# Reading a Nanobody Interface on YbgC, One Mutation at a Time

The target is the acyl-CoA thioester hydrolase YbgC from Bacteroidota.

Target sequence: MIHSTHSIRVRYAETDPMKYVYYGNYATYFELGRVELFRSIGVSYDEIEKQGIWLPVSDYKIKYLKPALYDQKLEIHTFMRKIPGVRIEFEYEIYNENGIKITEASTTLFFLNSETQKVIKCPDFLMKLIEENWKEEEH

Starting nanobody, numbered sequentially along the chain: QVQLQESGGGLVQAGGSLRLSCAASGSVISSSVTTWYRQAPGKQREWVATMNNNGRTDYASSVEGRFTLSRDNAKNTVYLQMNSLKPEDTAVYYCNLHYGREQYWGQGTQVTVSS

In silico complex, binder last:
Amino acid sequence: MIHSTHSIRVRYAETDPMKYVYYGNYATYFELGRVELFRSIGVSYDEIEKQGIWLPVSDYKIKYLKPALYDQKLEIHTFMRKIPGVRIEFEYEIYNENGIKITEASTTLFFLNSETQKVIKCPDFLMKLIEENWKEEEH
Amino acid sequence: QVQLQESGGGLVQAGGSLRLSCAASGSVISSSVTTWYRQAPGKQREWVATMNNNGRTDYASSVEGRFTLSRDNAKNTVYLQMNSLKPEDTAVYYCNLHYGREQYWGQGTQVTVSS
């Protein structure tokens, strides 16, 4: 698998009147997680898109275990546990400053040719980067 | 099963330094995310620092610039170098290892910083 982490600090604009992160804003934290995971294996989203490949989200699941508040520092864990084919799956965990898991989530994206609008398999250049950085899990 | 052993704690004067070690059984450090937490008496556990499996590091603002993570994959060990120690750094320090789907905790090592 590939496992990446990054941190964010909750901004006021991301919160609702109760000072909790608005439930819809978590998706942006997970988008950053995917961006950082790809960077960790040597590619940016911009580079993927310049190759004529889009990665739309087809499924998003989230479980809100505890709220996140304005000005808290959050550690976001992003996992790729399966080698991609037509679809690429990510799992996420968010930890607060006390080391408590506050959020679980997953997204499924699929590879799309931006010109033809047809679904494709994970491109060879990206598959190579994924395989080169793949860490085996102990069972 | 992975086992973790923290060491390197002790008593030190303010301004001093300590190096904590987190040694793991088996060759797992390079495939894991290692996190240091600390807990002072009567307080909640507090995140201190994280090392990604690719060696990227991140620090709590209270320790940034004073604490440094490093690792030795051959010894299967992560180090936390703590410089310019303050009395408020006094706590039990815990190593957490996130390997695969599992998390592992050490027993903790006491750090006491006298004024």
């Amino acid at each position: 698998m590939i496992h990446s982490t990054h941190s964010i600090r909750v901004r006021y604009a991301e919160t609702d009147p109760m000072k909790y992160v608005y439930y819809g804003n978590y998706a942006t934290y997970f988008e950053l997680g995917r961006v950082e995971l790809f960077r960790s294996i040597g590619v940016s989203y911009d580079e993927i898109e310049k190759q004529g490949i889009w990665l739309p989200v087809s499924d998003y699941k989230i479980k809100y275990l505890k709220p996140a508040l304005y000005d808290q520092k959050l550690e976001i864990h992003t996992f790729m546990r399966k080698i991609p084919g037509v679809r690429i799956e990510f799992e996420y965990e968010i930890y607060n400053e006390n080391g408590i898991k506050i959020t679980e989530a997953s997204t499924t994206l699929f590879f799309l040719n931006s010109e033809t609008q047809k679904v494709i398999k994970c491109p060879d250049f990206l598959m190579k980067l994924i395989e080169e950085n793949w860490k085996e899990e102990e069972h | 099963q992975v086992q973790l052993q923290e060491s390197g704690g002790g008593l030190v004067q303010a301004g001093g330094s300590l190096r904590l070690s987190c040694a793991a059984s088996g060759s797992v450090i390079s495939s894991s995310v290692t996190t240091w937490y600390r807990q002072a008496p009567g307080k909640q556990r507090e995140w201190v620092a994280t090392m990604n499996n690719n060696g990227r590091t991140d620090y709590a603002s209270s320790v940034e610039g004073r604490f440094t993570l490093s690792r030795d994959n051959a010894k299967n060990t992560v180090y936390l170098q703590m410089n310019s120690l303050k009395p408020e750094d006094t706590a039990v320090y815990y190593c957490n290892l996130h390997y695969g789907r599992e998390q592992y905790w050490g027993q903790g090592t006491q750090v006491t910083v006298s004024s």

Every structure and outcome below is a structure model's prediction, and none has been tested in the laboratory.

## CDR2, the middle loop

Trial 1. Asn54 sits in CDR2 of the template, the best design so far, which here is the start. Would the N54S variant be a stronger or a weaker candidate for binding the target?

Result: Weaker, it seems, and by a large predicted margin; the template stays. Asn54 makes only loose contact with the target's Ser40, and the model finds no placement for the variant that it trusts. One polar side chain replaces another, so the contacts don't explain so large a drop.

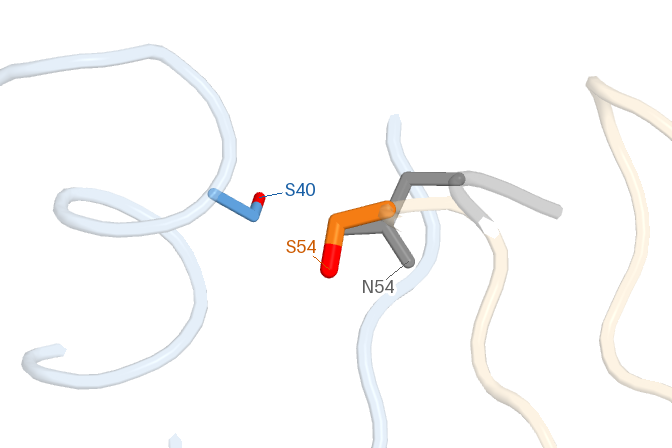
N54S in close-up, with the old side chain in gray, the new one in orange and the target's Ser40 in blue. Here and below, any dashes link polar atoms that lie close in one sampled model; the discussion ignores those that don't recur across predictions.

Trial 2. Thr50 is also in CDR2. T50F: keep or toss, binding-wise?

Result: Toss; predicted binding worsens greatly, and the template stays. Thr50 hydrogen-bonds to the target's Glu75 and rests against it. The variant's own pose is too uncertain to read, but a likely reason is that phenylalanine's side chain cannot hydrogen-bond, which leaves the charged Glu75 without its polar partner.

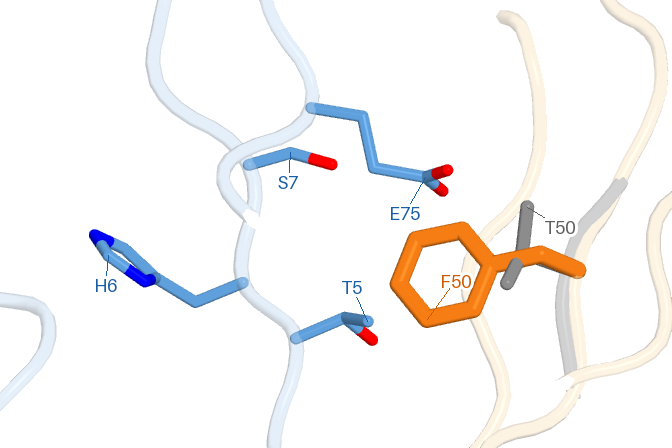
T50F laid onto the earlier design's pose, near the target's Glu75, Thr5, His6 and Ser7.

## CDR3 and CDR1, the outer loops

Trial 3. Gly100 lies in CDR3 and has no side chain. Is the G100Y variant worse at binding the target than the template?

Result: Yes, it is predicted to be worse, so the template stays. Gly100 lies close to the target's Met1, Phe79, Arg81 and Glu137 without strong contact. No reliable pose emerges for the variant. Tyrosine brings a large ring to a place that held none, and crowding is a reasonable guess.

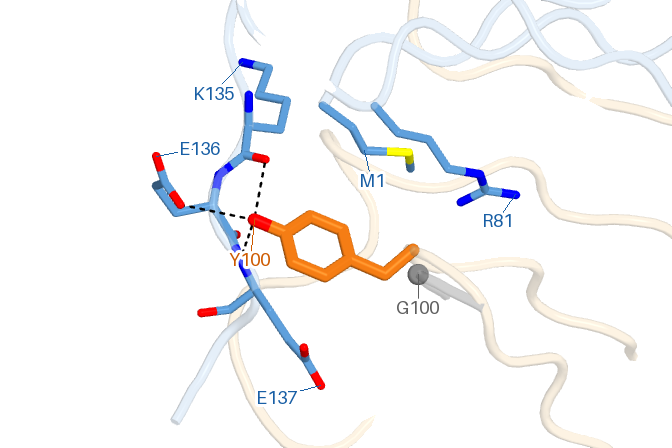
G100Y in close-up, with the target's Met1, Arg81, Lys135, Glu136 and Glu137.

Trial 4. A smaller, polar side chain goes to the same CDR3 position. Does G100N do anything to binding at all?

Result: Yes, it weakens it, and strongly, according to the model; the template is unchanged. The same loose neighbors surround Gly100, and again the model cannot place the variant with confidence. Asparagine is smaller than tyrosine yet fares worse, so bulk alone is not the whole story. Perhaps the loop needs the flexibility that only glycine offers.

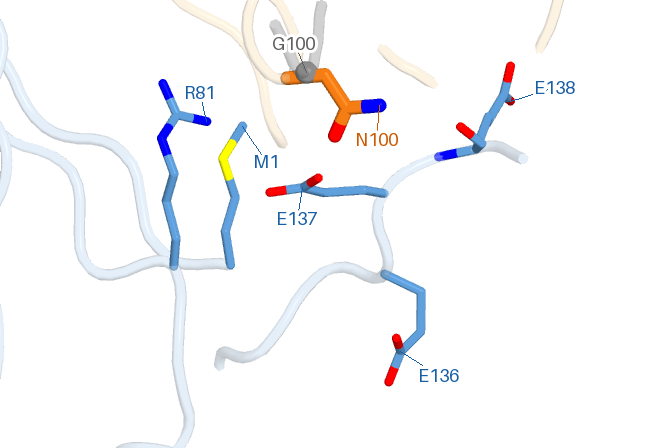
G100N in close-up, with the target's Met1, Arg81, Glu136, Glu137 and Glu138.

Trial 5. Val33 is in CDR1. Would the V33H variant be a stronger or a weaker candidate for binding the target?

Result: Weaker, it seems from the prediction, and the template stays. Val33 nestles against the target's His3 and Thr5. The variant's contacts are unknown, since its modelled pose is unreliable. Histidine is larger and more polar than valine, which probably suits this snug, greasy contact less well.

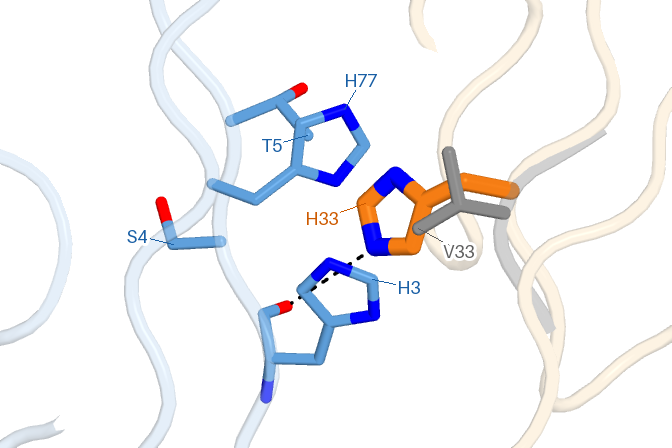
V33H in close-up, with the target's His3, Ser4, Thr5 and His77.

Trial 6. Arg101 belongs to CDR3. R101K: keep or toss, binding-wise?

Result: Toss; binding is predicted to worsen, and the template stays. Arg101 forms a salt bridge with the target's Glu91 and lies along the target's Arg81, despite their like charges. Lysine keeps the positive charge, so charge alone cannot account for the loss. It lacks arginine's broad, flat end group, which may matter here, though the variant has no dependable pose to check.

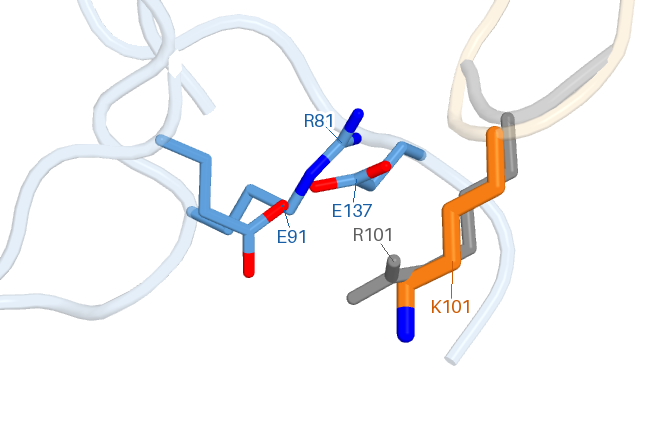
R101K in close-up, with the target's Arg81, Glu91 and Glu137.

Trial 7. Proline now takes the same CDR3 position. Is the R101P variant worse at binding the target than the template?

Result: Yes, it is worse, and the predicted loss is large; the template holds. Proline has no charge, so it cannot keep the salt bridge that Arg101 makes with the target's Glu91. That is a plausible reason, along with proline's rigid backbone, but the model offers no trustworthy view of the variant.

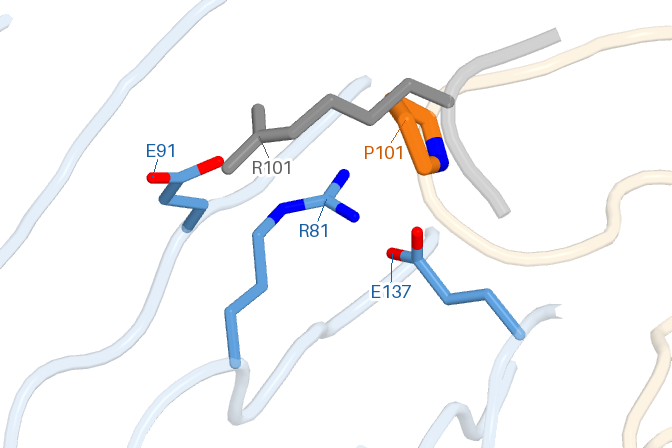
R101P in close-up, with the target's Arg81, Glu91 and Glu137.

Trial 8. His98 is another CDR3 residue. Does H98Y do anything to binding at all?

Result: Yes, it weakens it, the model predicts, and the template stays. His98 sits against the target's His3 and Phe79. Tyrosine is aromatic too, but larger, and may not fit the space that histidine fills. The variant's placement is too doubtful to show what changes.

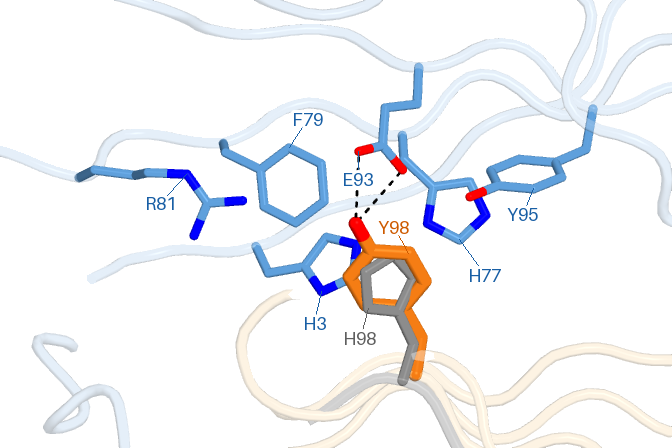
H98Y in close-up, with the target's His3, His77, Phe79, Arg81, Glu93 and Tyr95.

## Polar and charged anchors

Trial 9. Asp58 is in CDR2. Would the D58T variant be a stronger or a weaker candidate for binding the target?

Result: Weaker, it seems, with a large predicted drop; the template stays. Asp58 hydrogen-bonds to the target's Ser7 and forms a salt bridge with the target's Lys73. Threonine can still hydrogen-bond but carries no charge, so losing the salt bridge is the likely cost. The variant's own pose remains unclear.

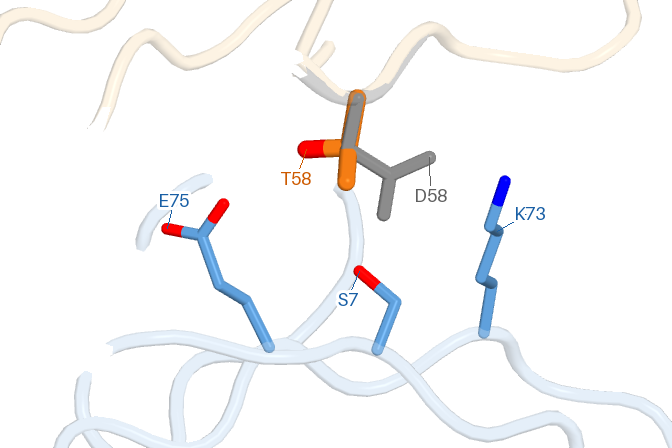
D58T laid onto the earlier design's pose, near the target's Ser7, Lys73 and Glu75.

Trial 10. Gln103 is in CDR3. Q103R: keep or toss, binding-wise?

Result: Keep; predicted binding improves, and the mutation is carried forward into a new template. Gln103 hydrogen-bonds to the target's Tyr95. Arg103 instead lies against Tyr95, and its side chain hydrogen-bonds to the backbone of the target's Gly99. Nearby, Val33 also gains contact with the target's His77. Arginine's longer reach probably lets it touch two places at once.

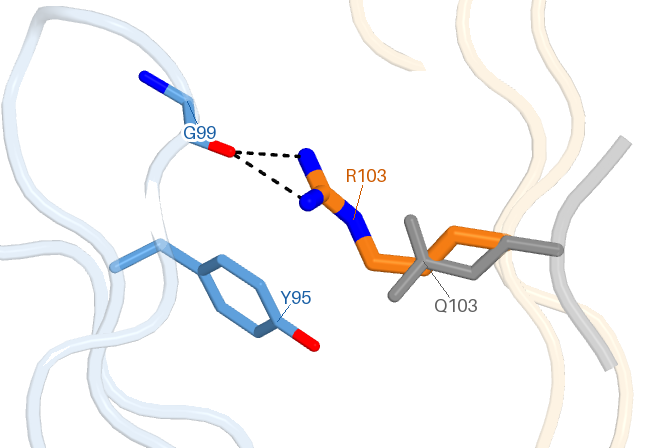
Q103R in close-up, with the target's Tyr95 and Gly99.

## CDR1 and CDR3 against the strands

Trial 11. Back in CDR1, is the V33L variant worse at binding the target than the template?

Result: Yes, it is much worse by the model's estimate, and the template stays. Val33 now rests on the target's His3, Thr5 and His77. Leucine is just as hydrophobic but longer, so a tight fit seems to matter here as well as greasiness. The model gives no firm pose for the variant.

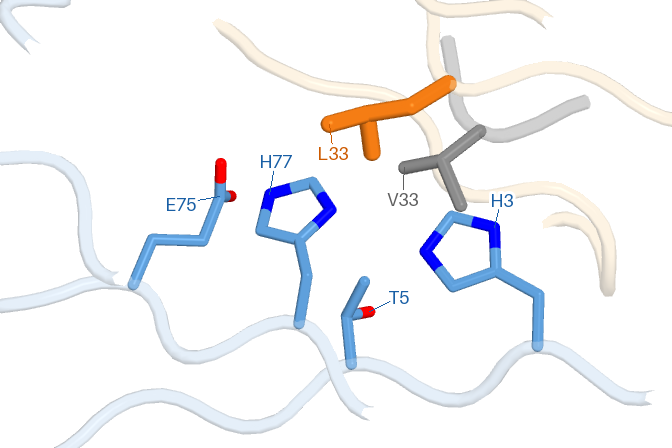
V33L in close-up, with the target's His3, Thr5, Glu75 and His77.

Trial 12. Back in CDR3, does H98F do anything to binding at all?

Result: Yes, it weakens it in the prediction, so the template is kept. His98 now lies among the target's His3, His77, Phe79 and Tyr95. Phenylalanine keeps the aromatic ring but loses histidine's polar nitrogens, which may be what this site misses. The variant's new contacts cannot be read with any confidence.

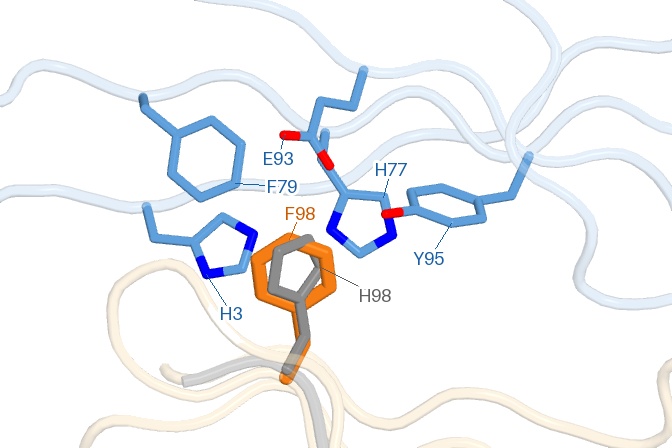
H98F in close-up, with the target's His3, His77, Phe79, Glu93 and Tyr95.

## Trimming and swapping side chains

Trial 13. Asn52 is in CDR2. Would the N52S variant be a stronger or a weaker candidate for binding the target?

Result: Stronger, it seems from the prediction, and the mutation is carried forward. Asn52 hydrogen-bonds to the target's Thr5, and so does Ser52. The listed contact is the same, so it does not explain the gain; perhaps the smaller side chain makes the same bond with less crowding.

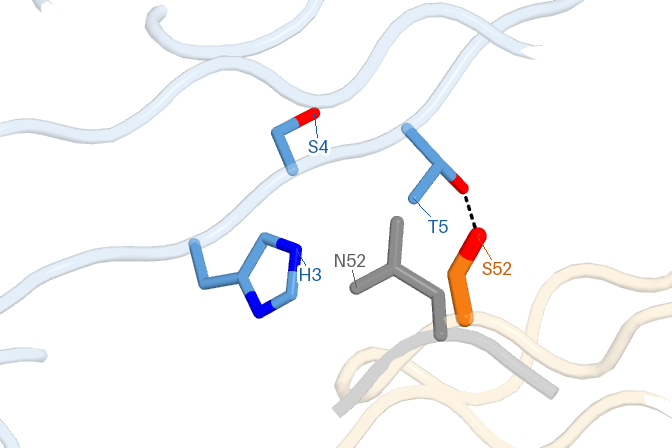
N52S in close-up, with the target's His3, Ser4 and Thr5.

Trial 14. Tyr99 is in CDR3. Y99D: keep or toss, binding-wise?

Result: Keep; predicted binding improves by a large margin, and the mutation joins the template. Tyr99 lies on the target's Glu138 and hydrogen-bonds to its backbone. Asp99 gives that up and is merely near the target's Met1. Elsewhere, His98 exchanges a hydrogen bond with the target's His77 for one with Glu93, Gly100's backbone bonds to Arg81, and Arg103 bonds to Tyr95. Arg101 loses its contacts with Arg81 and Glu91. The benefit may come from this rearrangement, since Asp99 itself touches little.

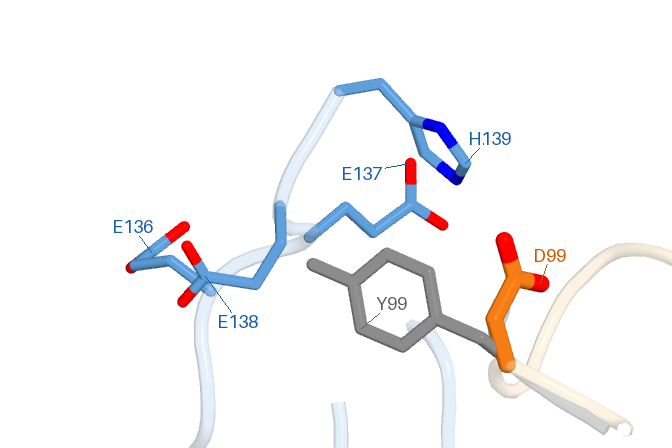
Y99D in close-up, with the target's Glu136, Glu137, Glu138 and His139.

## CDR3 and CDR2, revisited

Trial 15. Is the G100R variant, changed in CDR3, worse at binding the target than the template?

Result: Yes, it is far worse in the prediction, and the template stays. Gly100's backbone hydrogen bond to the target's Arg81 survives, and the new side chain reaches Glu137, bonding to its backbone. Yet Arg103 loses its hydrogen bond to the target's Tyr95. The added contacts argue against so large a loss, so they don't explain it; a side chain at this position may simply strain the loop.

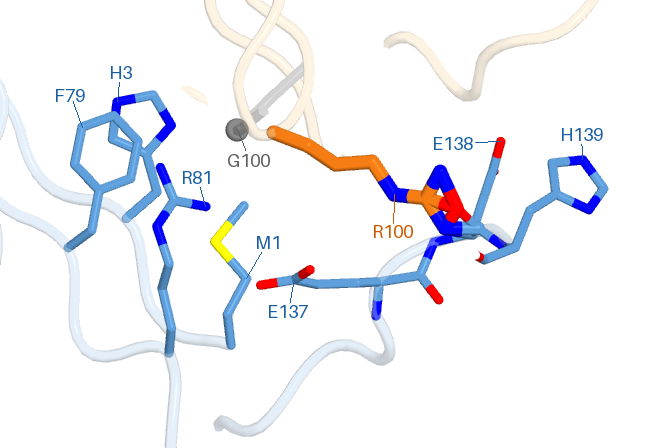
G100R in close-up, with the target's Met1, His3, Phe79, Arg81, Glu137, Glu138 and His139.

Trial 16. Ser52 in CDR2 becomes leucine. Does S52L do anything to binding at all?

Result: Yes, it weakens it severely, the model predicts; the template stays. Ser52 hydrogen-bonds to the target's Thr5. Leucine's side chain cannot, and it makes only slight contact there. Val33 also loses its hold on the target's His3 and Thr5. A bulky, greasy side chain in a polar spot is the probable cause.

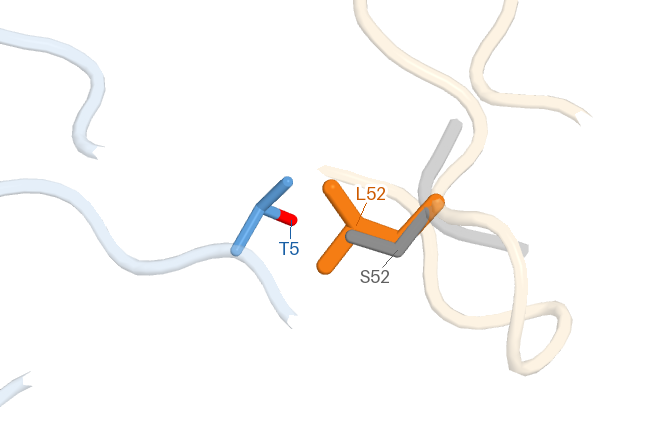
S52L in close-up, with the target's Thr5.

Trial 17. Tyr59 is in CDR2. Would the Y59S variant be a stronger or a weaker candidate for binding the target?

Result: Neither; it seems equivalent in the prediction, and the template stays without it. Tyr59 is only loosely near the target's Lys73, and Ser59 is no closer. Arg103 loses its hydrogen bond to the target's Tyr95, with no visible penalty. The large ring apparently contributes little here.

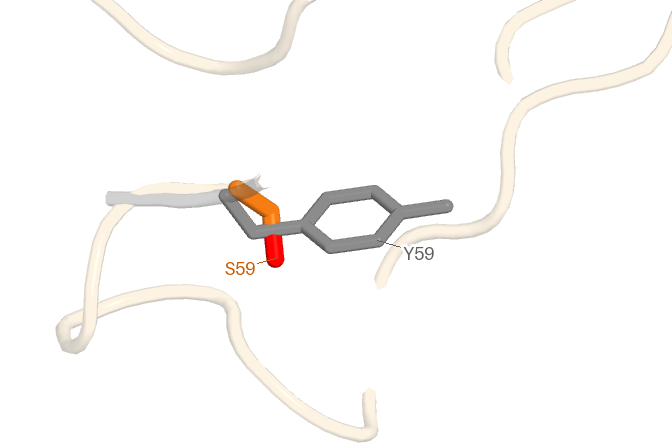
Y59S in close-up, where no target residue is close enough to be drawn.

Trial 18. Asp58 in CDR2 becomes tyrosine. D58Y: keep or toss, binding-wise?

Result: Toss; predicted binding worsens greatly, and the template stays. Asp58 bonds to the target's Ser7 and pairs with the charge on Lys73. Tyr58 hydrogen-bonds to the backbone of the target's Thr5 instead. One neutral hydrogen bond probably cannot replace a salt bridge.

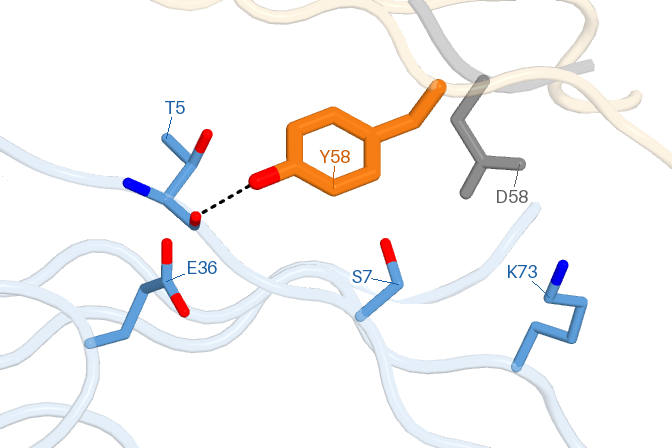
D58Y in close-up, with the target's Thr5, Ser7, Glu36 and Lys73.

## The design that emerges

The best design carries Q103R, N52S and Y99D, and is predicted to bind far better than the start.

Final nanobody sequence: QVQLQESGGGLVQAGGSLRLSCAASGSVISSSVTTWYRQAPGKQREWVATMSNNGRTDYASSVEGRFTLSRDNAKNTVYLQMNSLKPEDTAVYYCNLHDGRERYWGQGTQVTVSS

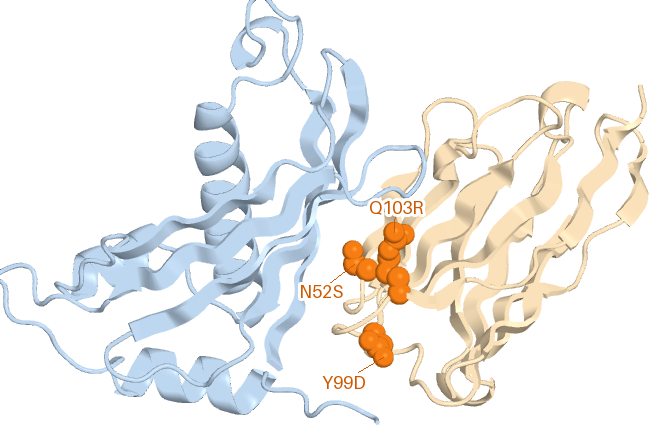
The whole final complex, with the target in pale blue, the binder in pale orange and the side chains that differ from the start as orange spheres.

## What this target wants from a binder

The predictions favor a CDR2 that answers the target's strands with small or charged polar groups. Position 58 wants aspartate, facing Lys73 and Ser7; both neutral replacements fare much worse. Position 50 favors threonine beside Glu75, with phenylalanine the only alternative tried. Position 52 favors a small side chain that can hydrogen-bond to Thr5: serine beats asparagine, and leucine does badly. Position 54 prefers asparagine to serine, for reasons the contacts don't show. Position 59 tolerates serine as well as tyrosine.

In CDR1, position 33 favors valine, compact and hydrophobic, against His3, Thr5 and His77. Both histidine and the longer leucine lose ground.

In CDR3, position 98 favors histidine, which is both aromatic and polar; tyrosine and phenylalanine each fall short. Position 100 favors glycine, and every side chain tried there hurts, even one that adds contacts. Position 103 favors arginine, which reaches Tyr95 and Gly99. Position 99 favors aspartate over tyrosine, though the reason is uncertain. Arginine at 101 beats lysine and proline, but those trials precede Y99D, after which its listed contacts disappear, so its present value is unclear.

The framework also contributes in the final model: Tyr37, Arg45 and Trp47 meet the target around Glu97, Asn98 and Gly99. None of them is mutated here, so keeping them is a cautious choice rather than a tested lesson.

The things to avoid are greasy bulk at 50 and 52, loss of charge at 58, and any side chain at 100. More contacts do not guarantee a better prediction.